The starting design was an 80-residue helical minibinder aimed at TsaE, a tRNA threonylcarbamoyladenosine biosynthesis protein from Bacteroidota. All structures and binding effects described here came from prediction, not from experiments.

Target: MEYVYNLANINKASKLVIDNIKTSVVRIDGKMGAGKTKIISNICMQLGVKEVITSPTFSLINTYQSTNGPIYHFDFYRLQNSNEALDIGIEEYLESGNVCFLEWAEKIENHLPLNYDHYILKVVNDNTRRIFSLER

Starting binder: DEEKAEQLIQSLEVVGAVLRQKLAERPELRGSPFYKEAYAALERVEEILRRVARGEIISLEELEEGMKLLREIRERLRAQ

A model of the two together, with the target as the first chain:
């Protein structure tokens, strides 16, 4: 899929991602400030999360309660080596069957499952983003 | 800190559940010394979680030792 959006239609972008996800593991790549946490927040709200969603950059993982169980939200930006992710059990989280959103997942490339959904988020201009899936 | 302890408790629960399922999916390992050791380790972690549910305060060190034990079981299970 591919979609260009701004804040006025971010709900439609999020619905398209939800409708196109094929796995429980969703990797979203993009530059710092591209809006990864913003679209993850909007997707989670559509999945029934009522909590305030912020980036787990410091905590590594945030857990939200959705209509269909827990959602795990990871941010690996501050991770210094991929073995640190094993200390929290990253592979088991990804194997749990519960929805996982991954920011900065290149930091844990060797721990990703064989199959996952991979999205790229690009800045078009100050108010506009482009999101697209990679075929896996 | 309390946030780290809560995260480790959740991780013990998630990792323990996944490893128990993976052991259940490997019936060819039943009767092996490893299988026995793995279930004993899972039971030790589950006892930690029961102590938490009863309101006991578990040290970060003990929670981290629990995670290390589960990590070792995971690595050994993959080597089977």
């Amino acid at each position: 899929m591919e979609y260009v959006y701004n804040l006025a239609n971010i709900n439609k972008a999020s619905k398209l991602v939800i409708d196109n996800i094929k796995t429980s593991v969703v990797r979203i790549d993009g530059k710092m400030g591209a809006g990864k946490t913003k679209i993850i927040s909007n997707i989670c709200m559509q999945l029934g999360v009522k909590e305030v969603i912020t980036s787990p950059t410091f905590s590594l993982i945030n857990t939200y309660q959705s209509t269909n169980g827990p959602i795990y939200h990871f941010d690996f930006y501050r991770l210094q080596n991929s073995n640190e992710a094993l200390d929290i059990g990253i592979e088991e989280y990804l194997e749990s069957g519960n929805v996982c959103f991954l920011e900065w997942a290149e930091k844990i490339e060797n721990h990703l499952p064989l199959n996952y959904d991979h999205y790229i988020l690009k800045v078009v201009n100050d108010n506009t983003r482009r999101i697209f899936s990679l075929e896996r | 800190d309390e946030e780290k302890a809560e995260q480790l408790i959740q991780s013990l629960e998630v990792v323990g559940a996944v490893l128990r399922q993976k052991l259940a999916e490997r019936p060819e390992l039943r009767g092996s010394p490893f299988y026995k050791e793995a279930y004993a380790a899972l039971e030790r972690v589950e006892e930690i979680l029961r102590r938490v549910a009863r309101g006991e305060i578990i040290s970060l060190e003990e929670l981290e030792e629990g995670m290390k034990l589960l990590r070792e079981i995971r690595e050994r299970l993959r080597a089977q």

Binder helix 1 ran along the target, with Q7, Q10 and S11 hydrogen bonding to the S59 backbone, T63, the I88 backbone and Y93. Its valines V14, V15 and V18 covered target E92, Y93 and S96, and K22 paired with E95. From binder helix 3, M67 touched target I88, while R71, R74 and R78 formed salt bridges with D87, E92 and E91, respectively.

## Variant 1: V15S

V15S was expected to hurt binding. The binder's valine had rested against target E92, and with serine the complex could not be placed reliably. Losing nonpolar contact may have mattered in this parent.

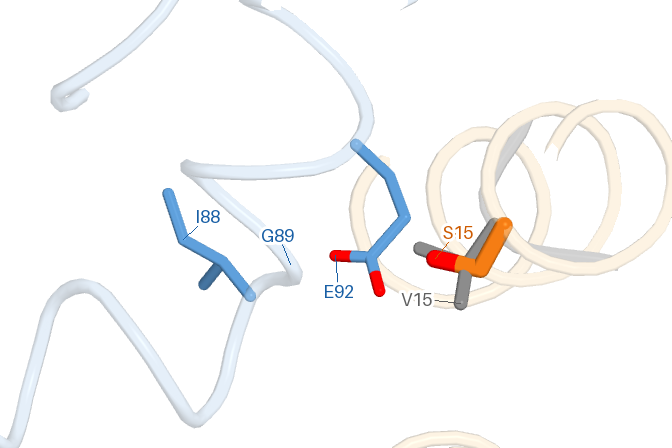
V15S near target I88, G89 and E92, with the old side chain gray, the new one orange and target residues blue. In every panel, a dashed line is a polar contact in that particular model; only those that persist from model to model count as bonds in the text.

## Variant 2: V15P/M67W

The pair V15P/M67W was also expected to hurt. The original residues had touched target E92 and I88, and the variant had no dependable placement. Proline can disrupt a helix and tryptophan needs room, but neither replacement was tested alone.

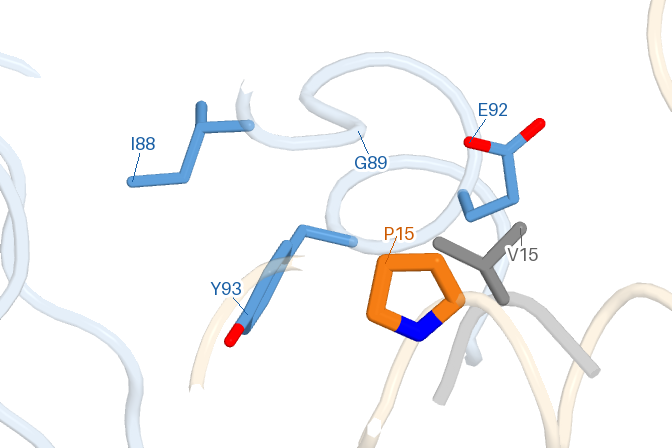
V15P beside target I88, G89, E92 and Y93.

## Variant 3: V14S/R71H

V14S/R71H was expected to hurt badly. Binder V14 had lain against target Y93, while R71 had touched L86 and paired with D87. A nonpolar contact and a positive charge were altered together, and the uncertain binding mode could not show which mattered.

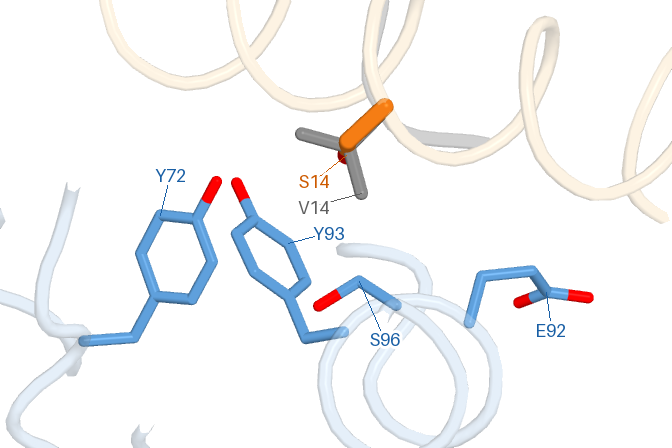
V14S, overlaid on the parent's pose, near target Y72, E92, Y93 and S96.

## Variant 4: R71D

With R71D, the expected harm was large, and no trustworthy arrangement emerged. Aspartate put a short, negative side chain where the binder's arginine had reached target D87, probably turning attraction into repulsion.

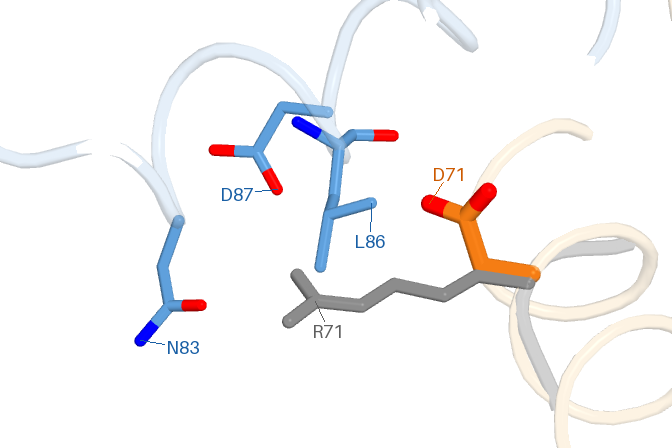
R71D, overlaid on the parent's pose, near target N83, L86 and D87.

## Variant 5: V14S

V14S alone was expected to hurt severely, so it needed no help from R71H to do damage. The binding mode again became uncertain. Serine is smaller and more polar than valine and likely covered the ring of target Y93 poorly.

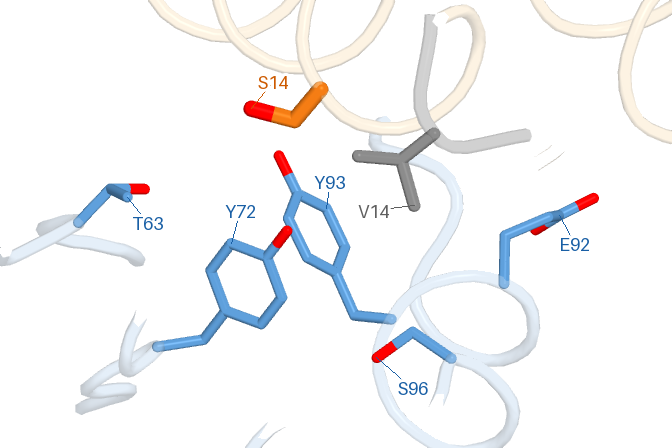
V14S among target T63, Y72, E92, Y93 and S96.

## Variant 6: R74I

Predicted binding suffered heavily with R74I. Binder R74 had both leaned against target E92 and formed a salt bridge with it. The variant could not be positioned reliably, plausibly because isoleucine offers neither arginine's reach nor its charged, hydrogen-bonding tip.

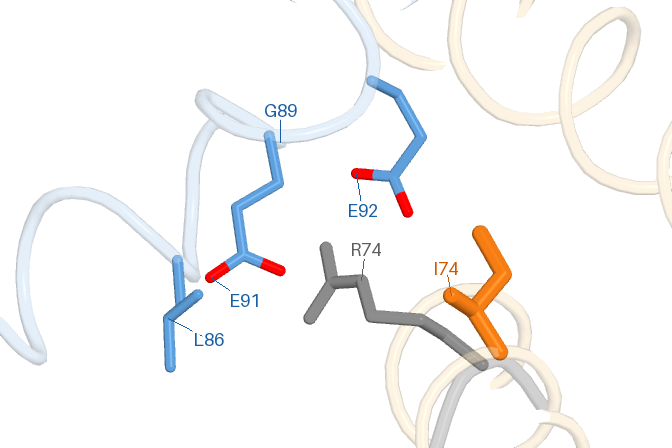
R74I, overlaid on the parent's pose, near target L86, G89, E91 and E92.

## Variant 7: V15S/L70V

V15S/L70V was expected to help, and it became the parent. Binder S15 kept the contact with target E92, and R78 gained a salt bridge to E95. Position 70 had no consistent target contact as either leucine or valine.

Since V15S alone had hurt, L70V made the difference in this background, perhaps by adjusting how the binder's helices sat together. The contacts did not reveal how, and L70V was never tested by itself.

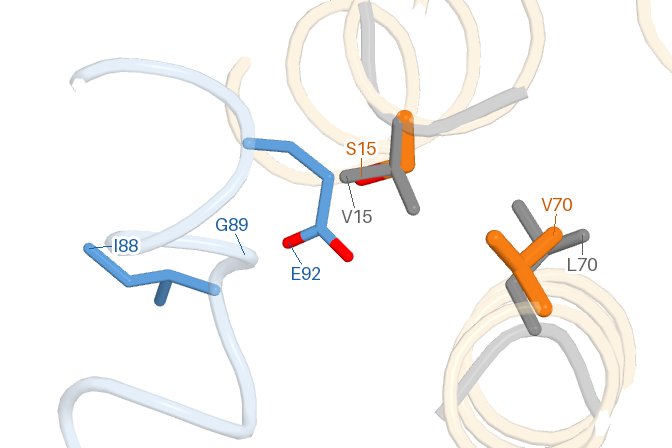
The V15S/L70V variant, with target I88, G89 and E92 drawn.

## Variant 8: S15N

S15N was expected to hurt considerably. The binder's serine had fitted against target E92, whereas asparagine left the placement unresolved. Its larger amide may have been hard to accommodate so close to the target helix.

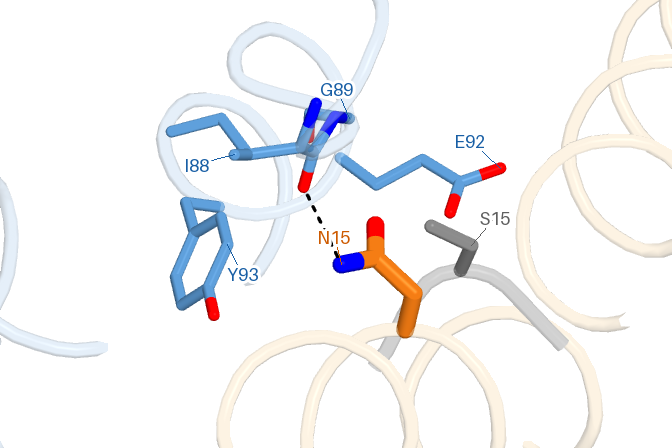
S15N beside target I88, G89, E92 and Y93.

## Variant 9: Q21R

Q21R was expected to help and was carried forward. The binder's glutamine had made no lasting contact, but arginine hydrogen bonded to the backbone of target E95. Its length and hydrogen-bond donors probably let it reach this edge of the acidic site. Elsewhere, binder S15 gained a hydrogen bond to E92, and R78 lost its salt bridge to E95.

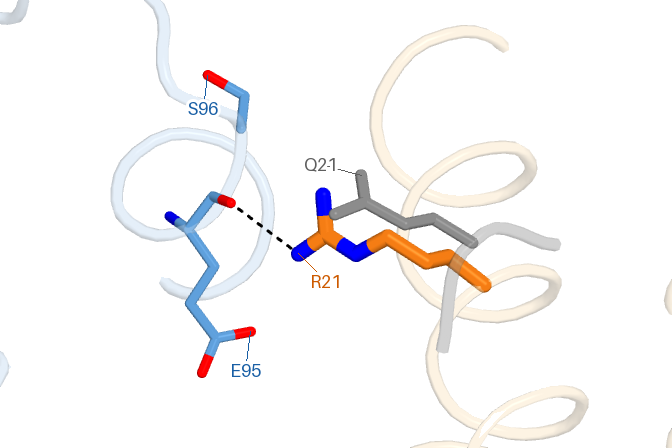
Q21R next to target E95 and S96.

## Variant 10: V14S

Tried on the new parent, V14S was again expected to hurt sharply. Binder V14 now touched both target E92 and Y93, and serine gave no credible placement. The accumulated replacements apparently had not made this nonpolar contact dispensable.

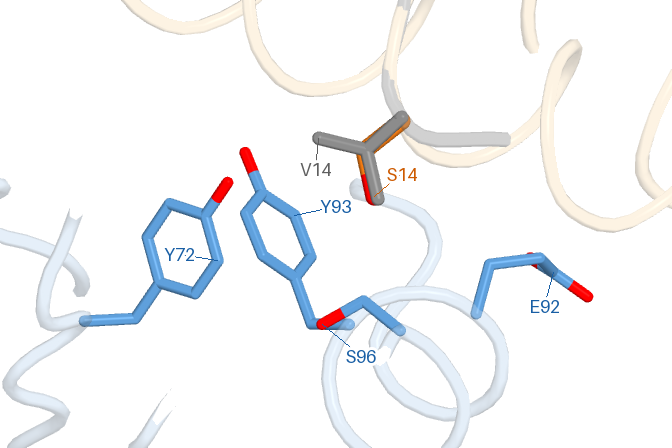
V14S, overlaid on the parent's pose, near target Y72, E92, Y93 and S96.

## Variant 11: V14W

V14W was likewise expected to do major harm, leaving the binding mode in doubt. Tryptophan is nonpolar but was probably too bulky for valine's space against target E92 and Y93. Together with V14S, this suggested that both size and polarity mattered.

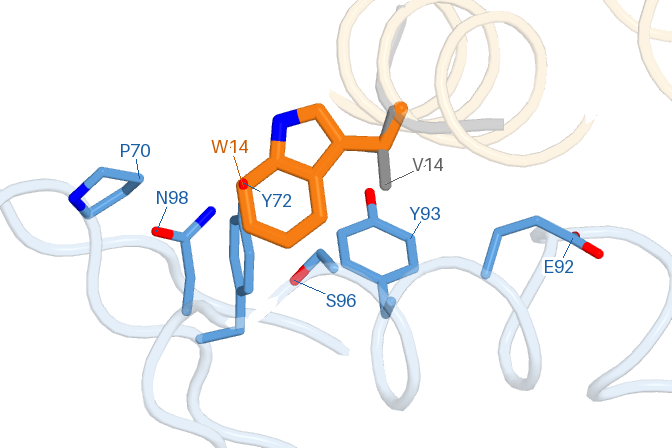
V14W, overlaid on the parent's pose, near target Y72, E92, Y93 and S96.

## Variant 12: Q10S/R74Y

Q10S/R74Y was expected to hurt a great deal. Binder Q10 had hydrogen bonded to target T63 and Y93, but the shorter serine only grazed Y93. Tyrosine at 74 still touched E92 and hydrogen bonded to E95, yet lacked the salt bridges that arginine made with E91 and E92 in this parent.

The binder also lost hydrogen bonds from S11 to Y93 and from S15 to E92, along with the V14 contact to E92. Either replacement could have been responsible.

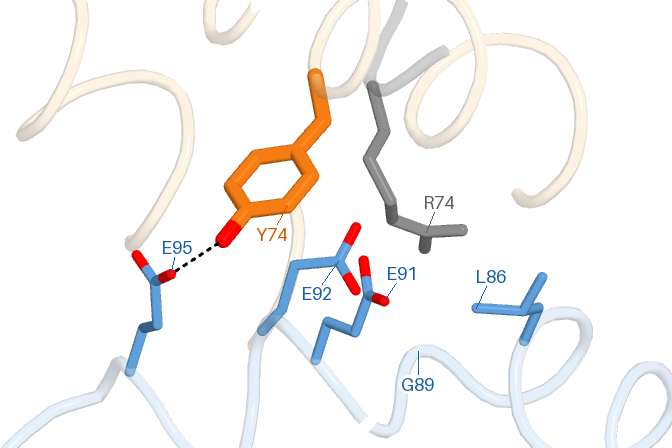
R74Y among target L86, G89, E91, E92 and E95.

## Variant 13: R71M

For R71M, the expected loss in binding was steep. Methionine gave up the salt bridge to target D87 and merely brushed L86, suggesting that an uncharged chain suited this spot poorly. Binder S15 also lost its hydrogen bond to E92. New salt bridges from R74 and R78 to target E95, and a backbone hydrogen bond between S11 and Y93, did not compensate.

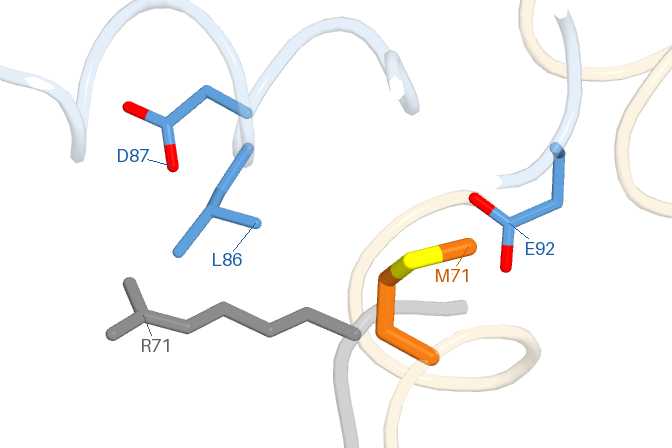
R71M near target L86, D87 and E92.

## Variant 14: S11T

Despite adding just a methyl group, S11T was expected to hurt greatly. Threonine kept serine's hydrogen bonds to the target's I88 backbone and Y93, and lay against G89, E92 and Y93, but the binder shifted. Its Q7 and L8 gained contact with I88, and V14 with Y72, while Q10 stopped resting on T63 and both V14 and V18 left E92. Branching right beside the backbone may have pushed helix 1 out of position.

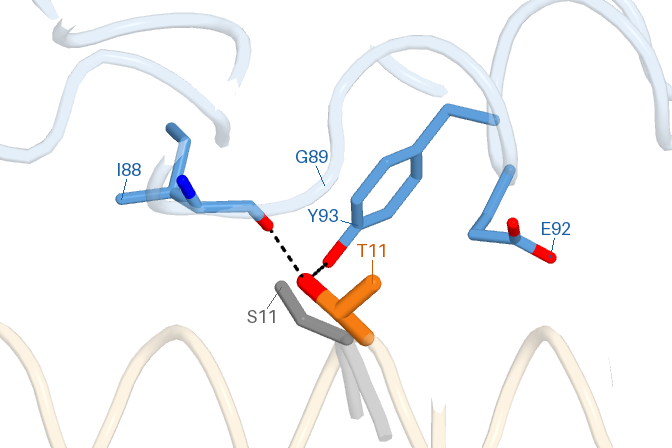
S11T beside target I88, G89, E92 and Y93.

## Variant 15: S11H

S11H was expected to help, making it the next parent. Histidine gave up the hydrogen bond to the target's I88 backbone but lay against both I88 and Y93 and still hydrogen bonded to Y93. A flat, polar ring may have suited these side chains without threonine's early branch.

Binder R74 gained a hydrogen bond to the L86 backbone, and R71 traded its salt bridge with D87 for a simple contact, so that pairing was not indispensable. The Q7 bond to S59 and the M67 contact with I88 also disappeared.

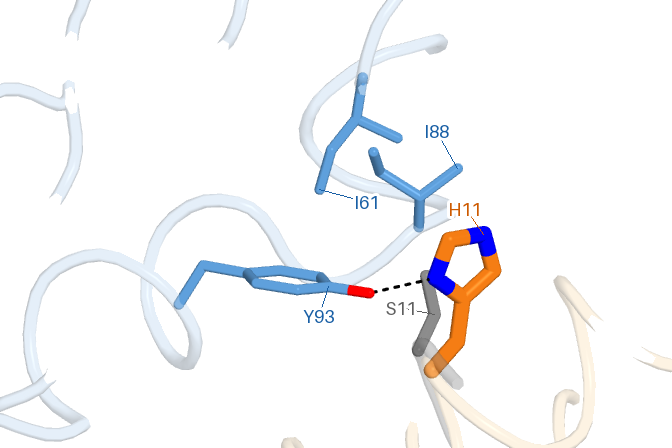
S11H among target I61, I88 and Y93.

## Variant 16: R74K

Although it kept the charge, R74K was expected to hurt severely, and the complex could not be placed with certainty. Binder R74 had paired with target E92 while hydrogen bonding to the L86 backbone. Lysine's single amine probably could not do both jobs as arginine's broad guanidinium did.

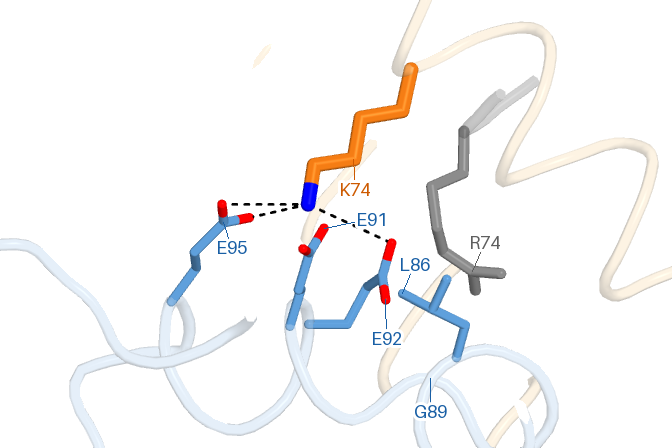
R74K near target L86, G89, E91, E92 and E95.

## What the target wants

The best design was variant 15, carrying S11H/V15S/Q21R/L70V. Its predicted binding was far better than the start's, with a confidently modelled interface.

Final binder: DEEKAEQLIQHLEVSGAVLRRKLAERPELRGSPFYKEAYAALERVEEILRRVARGEIISLEELEEGMKLVREIRERLRAQ

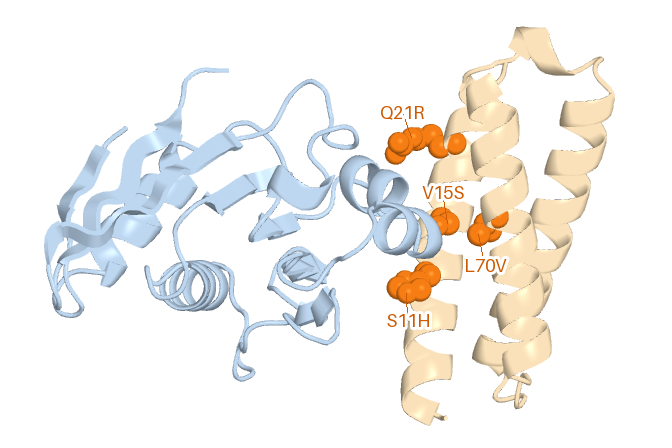
The final complex, with the target pale blue, the binder pale orange and side chains that differ from the start as orange spheres.

The predictions favored a close fit of binder helix 1 around target I88, E92 and Y93. That meant histidine at 11, a compact nonpolar valine at 14, and serine at 15 when accompanied by L70V. Binder Q10 hydrogen bonded to target T63 and Y93, while V18 and L19 added cover over E92, though none of these was tested alone.

Around that core, the predictions favored long, positive side chains facing the acidic target helices. Binder R21 and K22 met E95, R71 met D87, R74 linked L86 and E92, and R78 paired with E91.

They disfavored threonine at 11, serine or tryptophan at 14, asparagine at 15, and every tested substitute for R71 or R74, even lysine at 74.